Biochemist: The target is the C-terminal oligomerisation domain of a bacterial glycosyl-hydrolase 97 protein: MPGSEIGEFAAYARRKGDTWFLTVMCGPQAKTIRVPLSFLGDGQYKAVLVRDKAGDDAAVEIEHVTHQRSDTLTMELRAGGGFLGRFSRPQ

The starting design is an 81-residue minibinder: MVEEAKKIMNSGALPKLLKEQGYDPKFEEVEILNIIFDKEDNLLIVKAKYYDKKIKKTVTMYHMYEKINGKYILILFLLSQ

This is the structural model for those sequences.
Amino acid sequence: MPGSEIGEFAAYARRKGDTWFLTVMCGPQAKTIRVPLSFLGDGQYKAVLVRDKAGDDAAVEIEHVTHQRSDTLTMELRAGGGFLGRFSRPQ
Amino acid sequence: MVEEAKKIMNSGALPKLLKEQGYDPKFEEVEILNIIFDKEDNLLIVKAKYYDKKIKKTVTMYHMYEKINGKYILILFLLSQ
Repeated sequence: MPGSEIGEFAAYARRKGDTWFLTVMCGPQAKTIRVPLSFLGDGQYKAVLVRDKAGDDAAVEIEHVTHQRSDTLTMELRAGGGFLGRFSRPQ
Repeated sequence: MVEEAKKIMNSGALPKLLKEQGYDPKFEEVEILNIIFDKEDNLLIVKAKYYDKKIKKTVTMYHMYEKINGKYILILFLLSQ
């Protein structure tokens, strides 16, 4: 599992077929974390990333980007915030 | 689109799963914070919150649905307090 500690944040990666799902939950203290994508298989993935929008507590942002297992995601998590990722093979 | 999102949230497996994990979701009383219909990947993203009376905390929810054969299927979710 990508780095997690009790009471600070929890990160989980799960695979279904050729698709990977990443969820990150932040505890009561905001923090910036780095999540290696080494759980991915070889090659390129299309990623859909959803994160909380800076400056707007209600909003989220979506990003479509290509990633591979050698990448590391840097994410700024607000207190009680979250991050979602879906990594699929390109068609 | 708020009412459509609430309908999708209530019609899937999520209410039962949350009750099994010790939550008491009242999706009719859920506040929808943000909705994104993502045409590029045919997804629906919902951020919402509700006050859970069983755990006595506000729960923030993030849902990802994929549209398959005209129906939104929950493929990923996250709860945060």

Where do they meet?

Structural biologist: Four binder strands cover a mostly strand-built target surface, where Phe21, Met25, Val48, Val50, Val60 and Leu84 lie alongside charged Lys46, Asp52 and Arg86. Every structure and binding outcome here comes from prediction, not from an assay.

Biochemist: What does the first round do, taking binder Asp41 to Val and Leu43 to Ile?

Structural biologist: Asp41, in a loop, forms salt bridges with target Lys46 and Arg86, hydrogen-bonds to His64 and touches Val48. Leu43, on strand 2, meets Val48 and Arg86. The pair is predicted to be neutral, so the start remains the working design. Val41 rests on Val48 and His64, and Ile43 on Arg86. Those salt bridges seem dispensable.

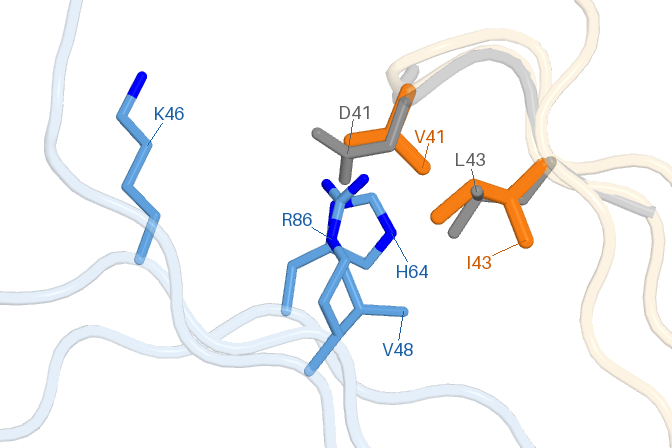
Asp41 to Val and Leu43 to Ile near target Lys46, Val48, His64 and Arg86, with old side chains gray, new ones orange and target residues blue. These views use one predicted model apiece and draw its polar contacts as dashes; the text follows the consensus of the predictions, so the two can differ.

Biochemist: And binder Asp41 to Glu with Ile55 to Val?

Structural biologist: Asp41 pairs with target Lys46 and Arg86; loop residue Ile55 has no lasting target contact. Predicted affinity holds steady. Glu41 preserves the charge and salt bridges, while Val55 stays off the interface.

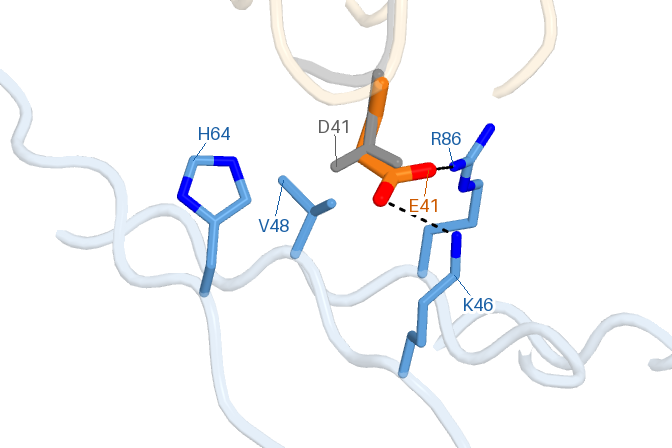
Asp41 to Glu beside target Lys46, Val48, His64 and Arg86.

Biochemist: What about binder Asp41 to Arg with Leu78 to Ile?

Structural biologist: Asp41 faces that same basic patch, while Leu78, on strand 4, lies against target Met25, Gly82 and Leu84. The swaps are predicted to be tolerated. Arg41 hydrogen-bonds to His64, and Ile78 keeps leucine's partners and adds Thr23. The loop apparently accepts even a charge reversal.

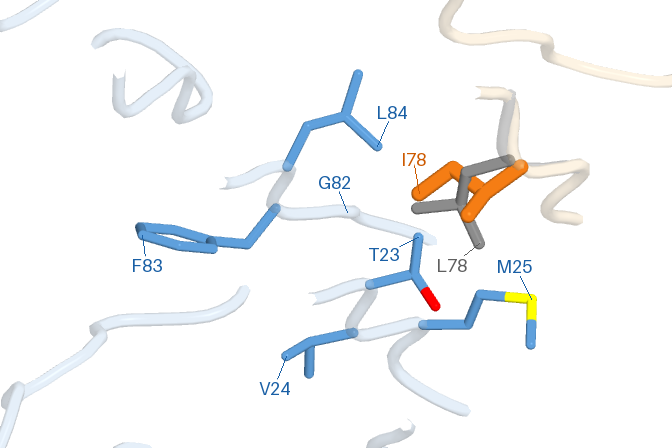
Leu78 to Ile among target Thr23, Met25, Gly82 and Leu84.

Biochemist: Binder Asp41 to Glu alone?

Structural biologist: This lengthens the acid facing target Lys46 and Arg86. The predicted effect is neutral. Glu41 keeps those salt bridges, and binder Glu66 loses its own to Arg86 without evident cost.

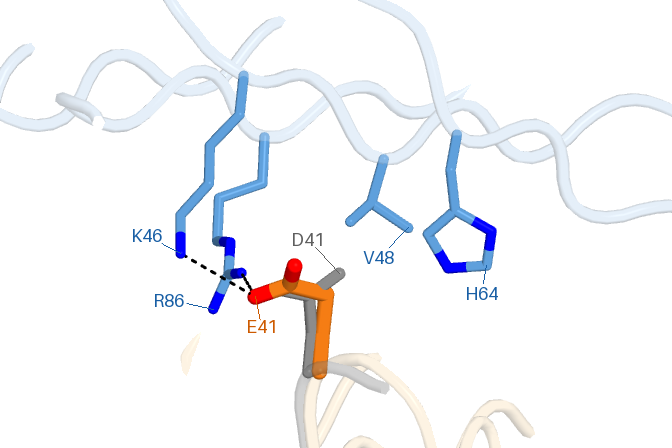
Asp41 to Glu with target Lys46, Val48, His64 and Arg86.

Biochemist: Next door, binder Glu40 to Arg?

Structural biologist: Glu40 leans on target His64 from the loop. Predicted affinity is essentially unchanged. Arg40 does likewise, so that contact probably depends little on charge.

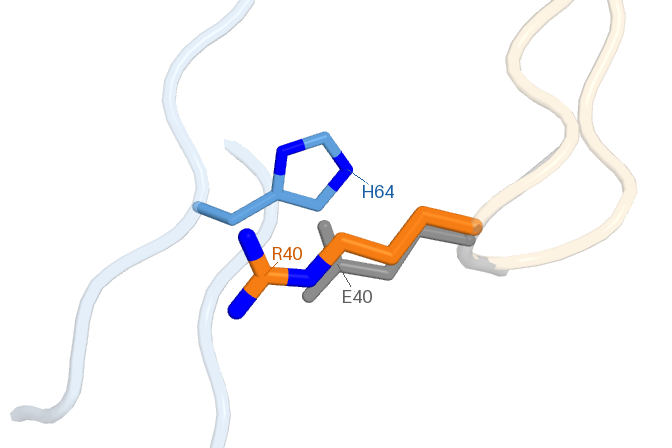
Glu40 to Arg beside target His64.

Biochemist: Then binder Glu40 to His with Leu43 to Gln?

Structural biologist: Glu40 touches target His64, and Leu43 covers Val48 and Arg86. Together the swaps are predicted to be deleterious. His40 only grazes His64, while Gln43 hydrogen-bonds to Arg86 but leaves Val48. Ile43 also leaves Val48, so polarity may matter more than that contact, though either swap could be responsible.

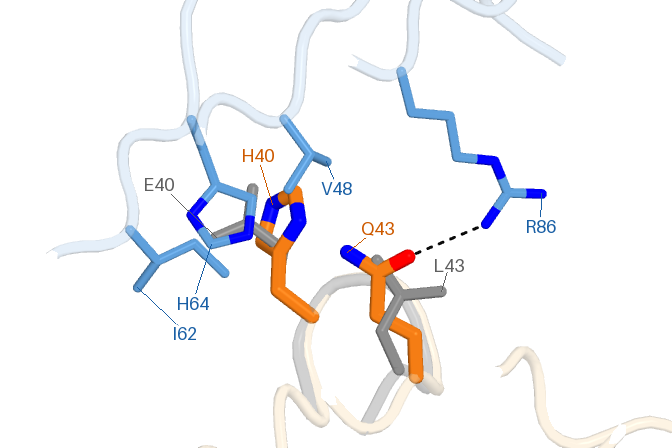
Leu43 to Gln and Glu40 to His near target Val48, Ile62, His64 and Arg86.

Biochemist: How do binder Lys47 to Asp and Leu79 to Met fare?

Structural biologist: Lys47, on strand 2, makes a salt bridge with target Asp52, hydrogen-bonds to the Asp57 backbone and touches Ala58 and Val60, close to positive Arg78. Leu79 just brushes Met25. Predicted affinity decreases sharply, and the binder has no reliable placement. An acid facing Asp52 could be repelled, but the swaps aren't separated.

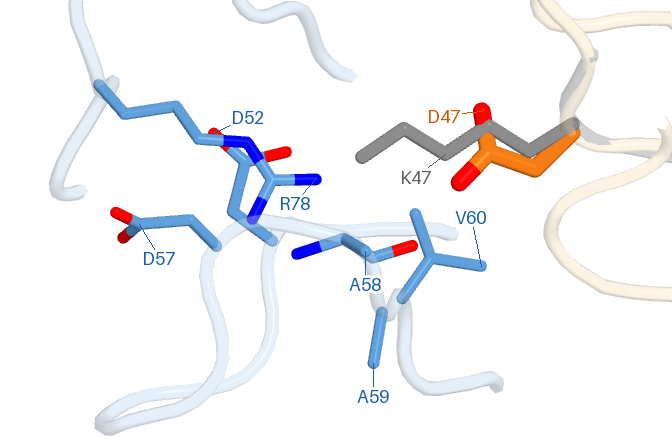
Lys47 to Asp with target Asp52, Asp57, Val60 and Arg78.

Biochemist: And binder Tyr62 to Pro?

Structural biologist: From strand 3, Tyr62 lies against target Asp52, Val60, Gly82 and Leu84, hydrogen-bonding to Asp52 and the Gly82 backbone. The predicted effect is strongly negative. Pro62 touches Val50 and Leu84, the binder shifts, and its Asn34 releases the target's Val60 backbone. Proline lacks the ring and hydroxyl, and probably distorts the strand too.

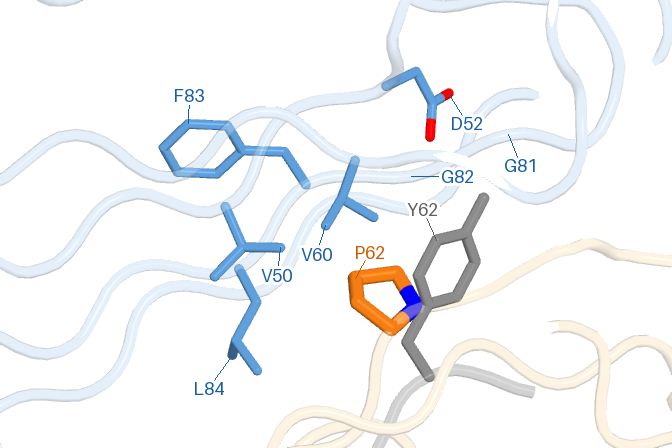
Tyr62 to Pro among target Val50, Asp52, Val60, Gly82 and Leu84.

Biochemist: What of binder Leu43 to Gln with Glu66 to Phe?

Structural biologist: Leu43 meets target Val48 and Arg86, and Glu66, on strand 3, pairs with Arg86. The combination is predicted to be damaging. Gln43 hydrogen-bonds to Arg86, Phe66 lies against it, and binder Asp41 loses Lys46, Val48 and His64. Both rounds containing Gln43 suffer, which casts suspicion on it without isolating it.

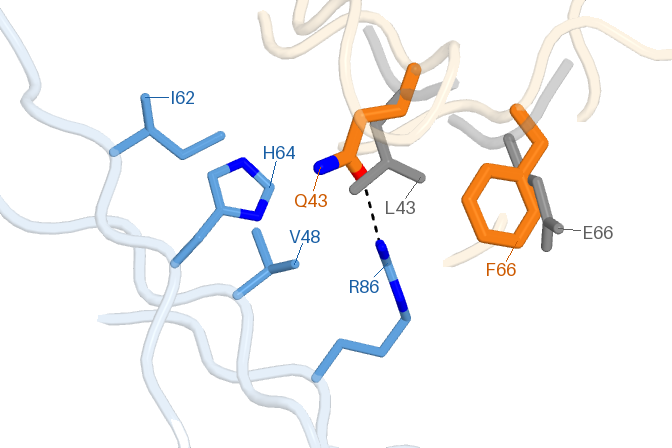
Leu43 to Gln and Glu66 to Phe near target Val48, His64 and Arg86.

Biochemist: Binder Ile75 to Phe?

Structural biologist: Ile75, on strand 4, sits against target Phe21. Predicted affinity decreases. Phe75 still touches Phe21, so the contacts don't explain the drop.

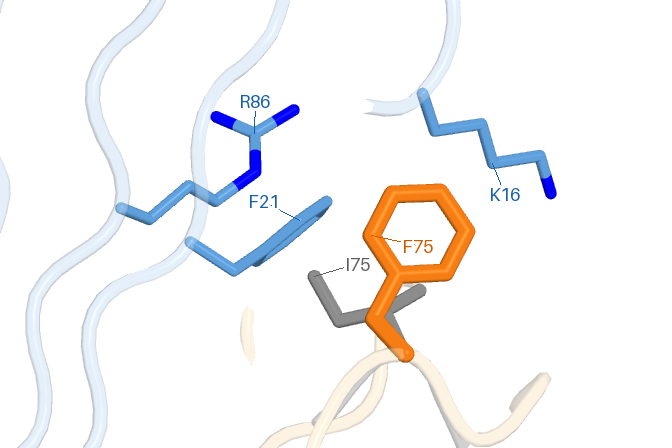
Ile75 to Phe near target Lys16, Phe21 and Arg86.

Biochemist: Suppose binder Lys47 goes to Trp and Leu76 to Arg.

Structural biologist: Lys47 holds target Asp52 and Asp57, while Leu76, on strand 4, covers Phe21, Thr23 and Leu84. This is predicted to be severely deleterious, leaving no trustworthy binding arrangement. Removing a salt bridge or putting charge on a largely nonpolar patch could each account for it.

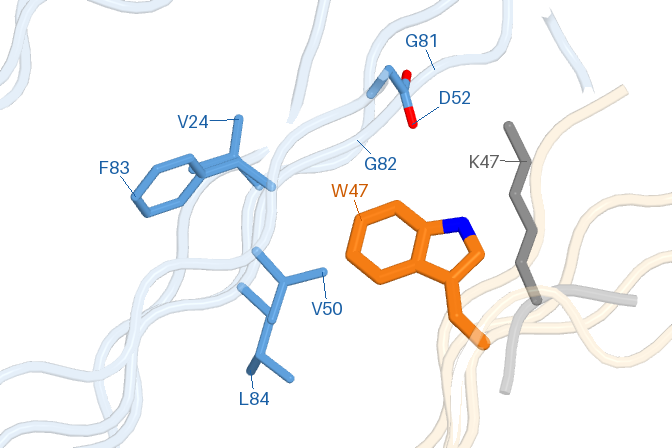
Lys47 to Trp with target Val50, Asp52, Gly82 and Leu84.

Biochemist: How about binder Asn34 to His with Ser80 to Ile?

Structural biologist: Asn34, on strand 1, touches target Ala59 and Val60 and hydrogen-bonds to the Val60 backbone. Ser80, on strand 4, hydrogen-bonds to the target's Gly80 backbone. Predicted affinity increases, and both swaps enter the working design. His34 repeats asparagine's contacts. Ile80 trades the hydrogen bond for packing against Met25, Gly80 and Gly81, plausibly because glycines let a nonpolar side chain come close.

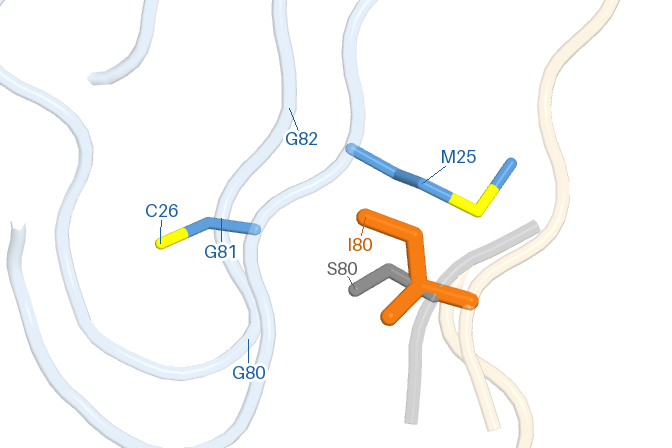
Ser80 to Ile beside target Met25, Gly80 and Gly81.

Biochemist: What if binder His34 goes back to Asn?

Structural biologist: His34 contacts target Ala59 and Val60, including the latter's backbone. The reversal is predicted to be neutral, and His34 stays. Asn34 makes the same contacts, which points to Ile80 as the source of the previous gain.

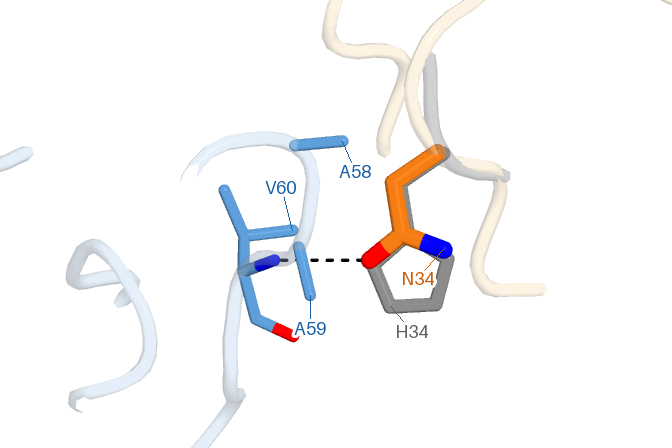
His34 to Asn beside target Ala58, Ala59 and Val60.

Biochemist: And binder Ile45 to Phe with Leu78 to Ala?

Structural biologist: Ile45, on strand 2, touches target Val50; Leu78 covers Met25, Gly82 and Leu84. The predicted effect is negative. Phe45 spreads onto Val60 and Leu84, while binder Tyr62 loses Val60. Ala78 reaches Thr23 and Met25 but gives up Gly82 and Leu84. Crowding by the ring or a gap left by alanine might be responsible.

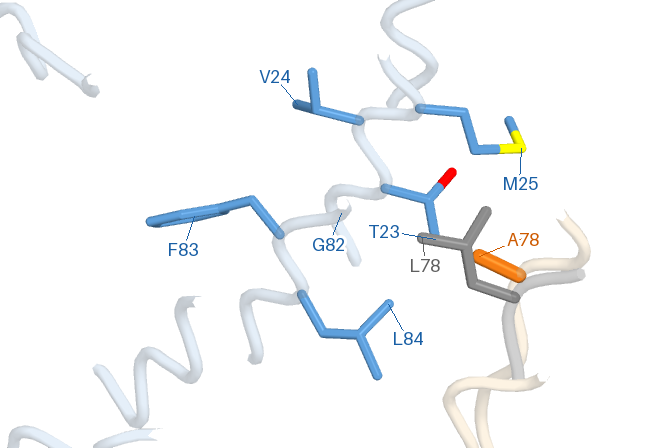
Leu78 to Ala among target Thr23, Met25, Gly82 and Leu84.

Biochemist: Binder His63 to Leu?

Structural biologist: His63, on strand 3, has no consistent target contact. The swap is predicted to be beneficial and joins the working design. Leu63 only skims target Leu84, and neighbouring binder Met64 regains contact with Arg86. That explains little; leucine may instead steady the binder's own fold.

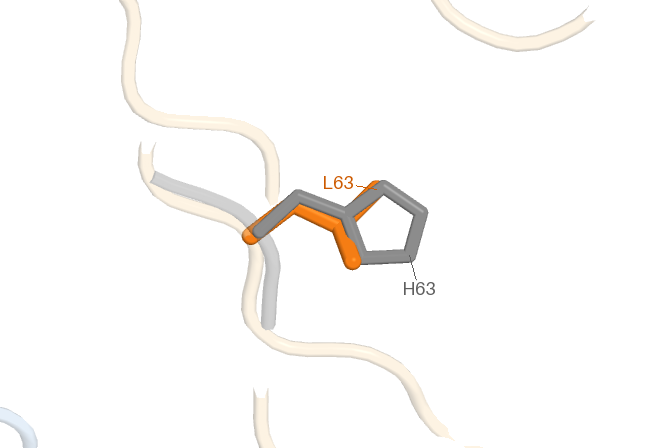
His63 to Leu, with no target residue near enough to be drawn.

Biochemist: What does binder Ile75 to Trp do?

Structural biologist: It replaces the branched side chain against target Phe21. This is predicted to be damaging. Trp75 keeps Phe21 and adds Lys16 and a backbone hydrogen bond to Arg14, while binder Asp41 loses Val48 and Arg86. As with phenylalanine, a ring may fit poorly here, even with extra contacts.

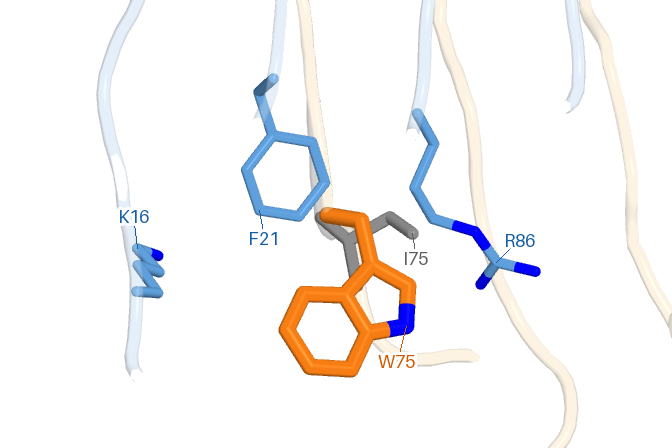
Ile75 to Trp near target Lys16, Phe21 and Arg86.

Biochemist: And binder Asp38 to Trp with Lys47 to Arg?

Structural biologist: Asp38, on strand 1, touches target Ile62 and hydrogen-bonds to His64. Lys47 engages Asp52, Asp57 and Val60. Predicted affinity decreases greatly. Trp38 lands on Val48, Val50 and Arg86; Arg47 keeps the Asp52 salt bridge but loses Asp57 and Val60. Binder His34 and Ile36 also lose contacts at Val60, suggesting that added bulk from either swap dislodges strand 1.

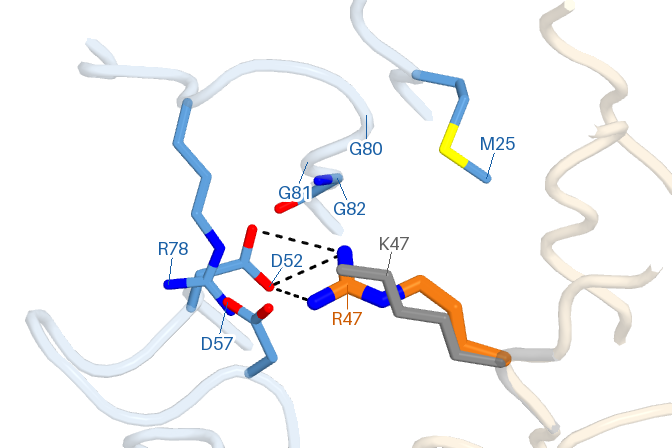
Lys47 to Arg near target Asp52, Asp57 and Arg78, with the old binder laid onto the new pose.

Biochemist: Binder Leu78 to Trp?

Structural biologist: Leu78 nestles among target Met25, Gly82 and Leu84. The predicted effect is heavily negative. Trp78 retains only Met25, probably being too large to settle where leucine and isoleucine fit.

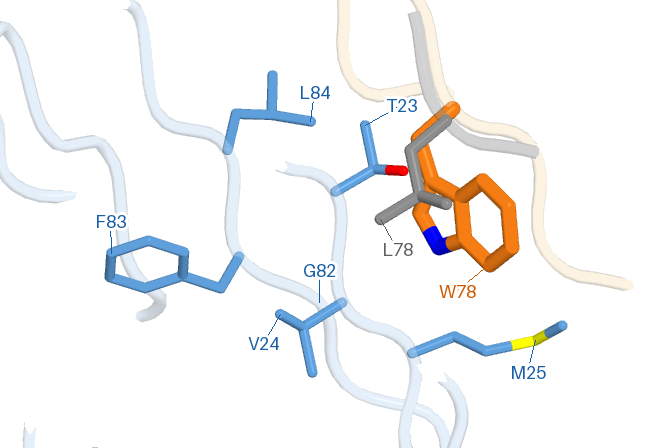
Leu78 to Trp among target Thr23, Met25, Gly82 and Leu84.

Biochemist: And binder Leu78 to Tyr?

Structural biologist: Leucine's partners are again target Met25, Gly82 and Leu84. The swap is predicted to be highly damaging. Tyr78 reaches Met25 and Gly82 but not Leu84, and binder Tyr62 loses its packing and hydrogen bond at Gly82. This ring also seems too bulky, and may displace its neighbour.

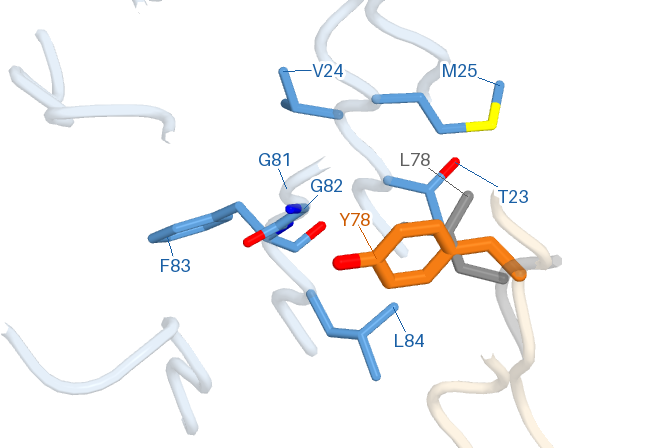
Leu78 to Tyr among target Thr23, Met25, Gly82 and Leu84.

Biochemist: Which design comes out best overall?

Structural biologist: The working design carrying Asn34 to His, His63 to Leu and Ser80 to Ile. Its predicted binding is far better than the start's, and its interface is modelled with confidence: MVEEAKKIMNSGALPKLLKEQGYDPKFEEVEILHIIFDKEDNLLIVKAKYYDKKIKKTVTMYLMYEKINGKYILILFLLIQ

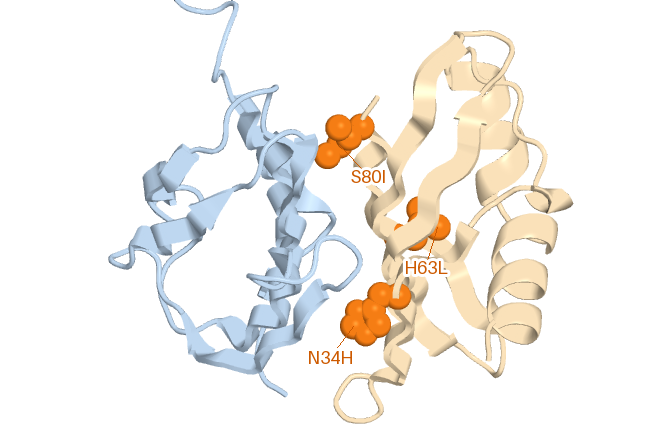
The final complex, target pale blue and binder pale orange, with side chains that differ from the start as orange spheres.

Biochemist: So what does this target want from a binder?

Structural biologist: The predictions favor medium-sized aliphatic side chains along binder strand 4: Ile75 and Leu76 at target Phe21, Leu or Ile at 78 between Met25 and Leu84, and Ile80 against Met25, Gly80 and Gly81. They favor binder Tyr62 linking target Asp52 and Gly82, and Leu63 just off the interface. Either His or Asn at binder 34 serves to hold the target's Val60 backbone.

Binder Lys47 facing target Asp52 and a nonpolar residue at binder 43 look worth keeping, though that evidence comes only from paired swaps. Charge at binder loop positions 40 and 41 matters little. The predictions argue against aromatic rings at binder 75 and 78, proline at 62 and, less certainly, extra bulk at 38 and 45 or a charge at 76.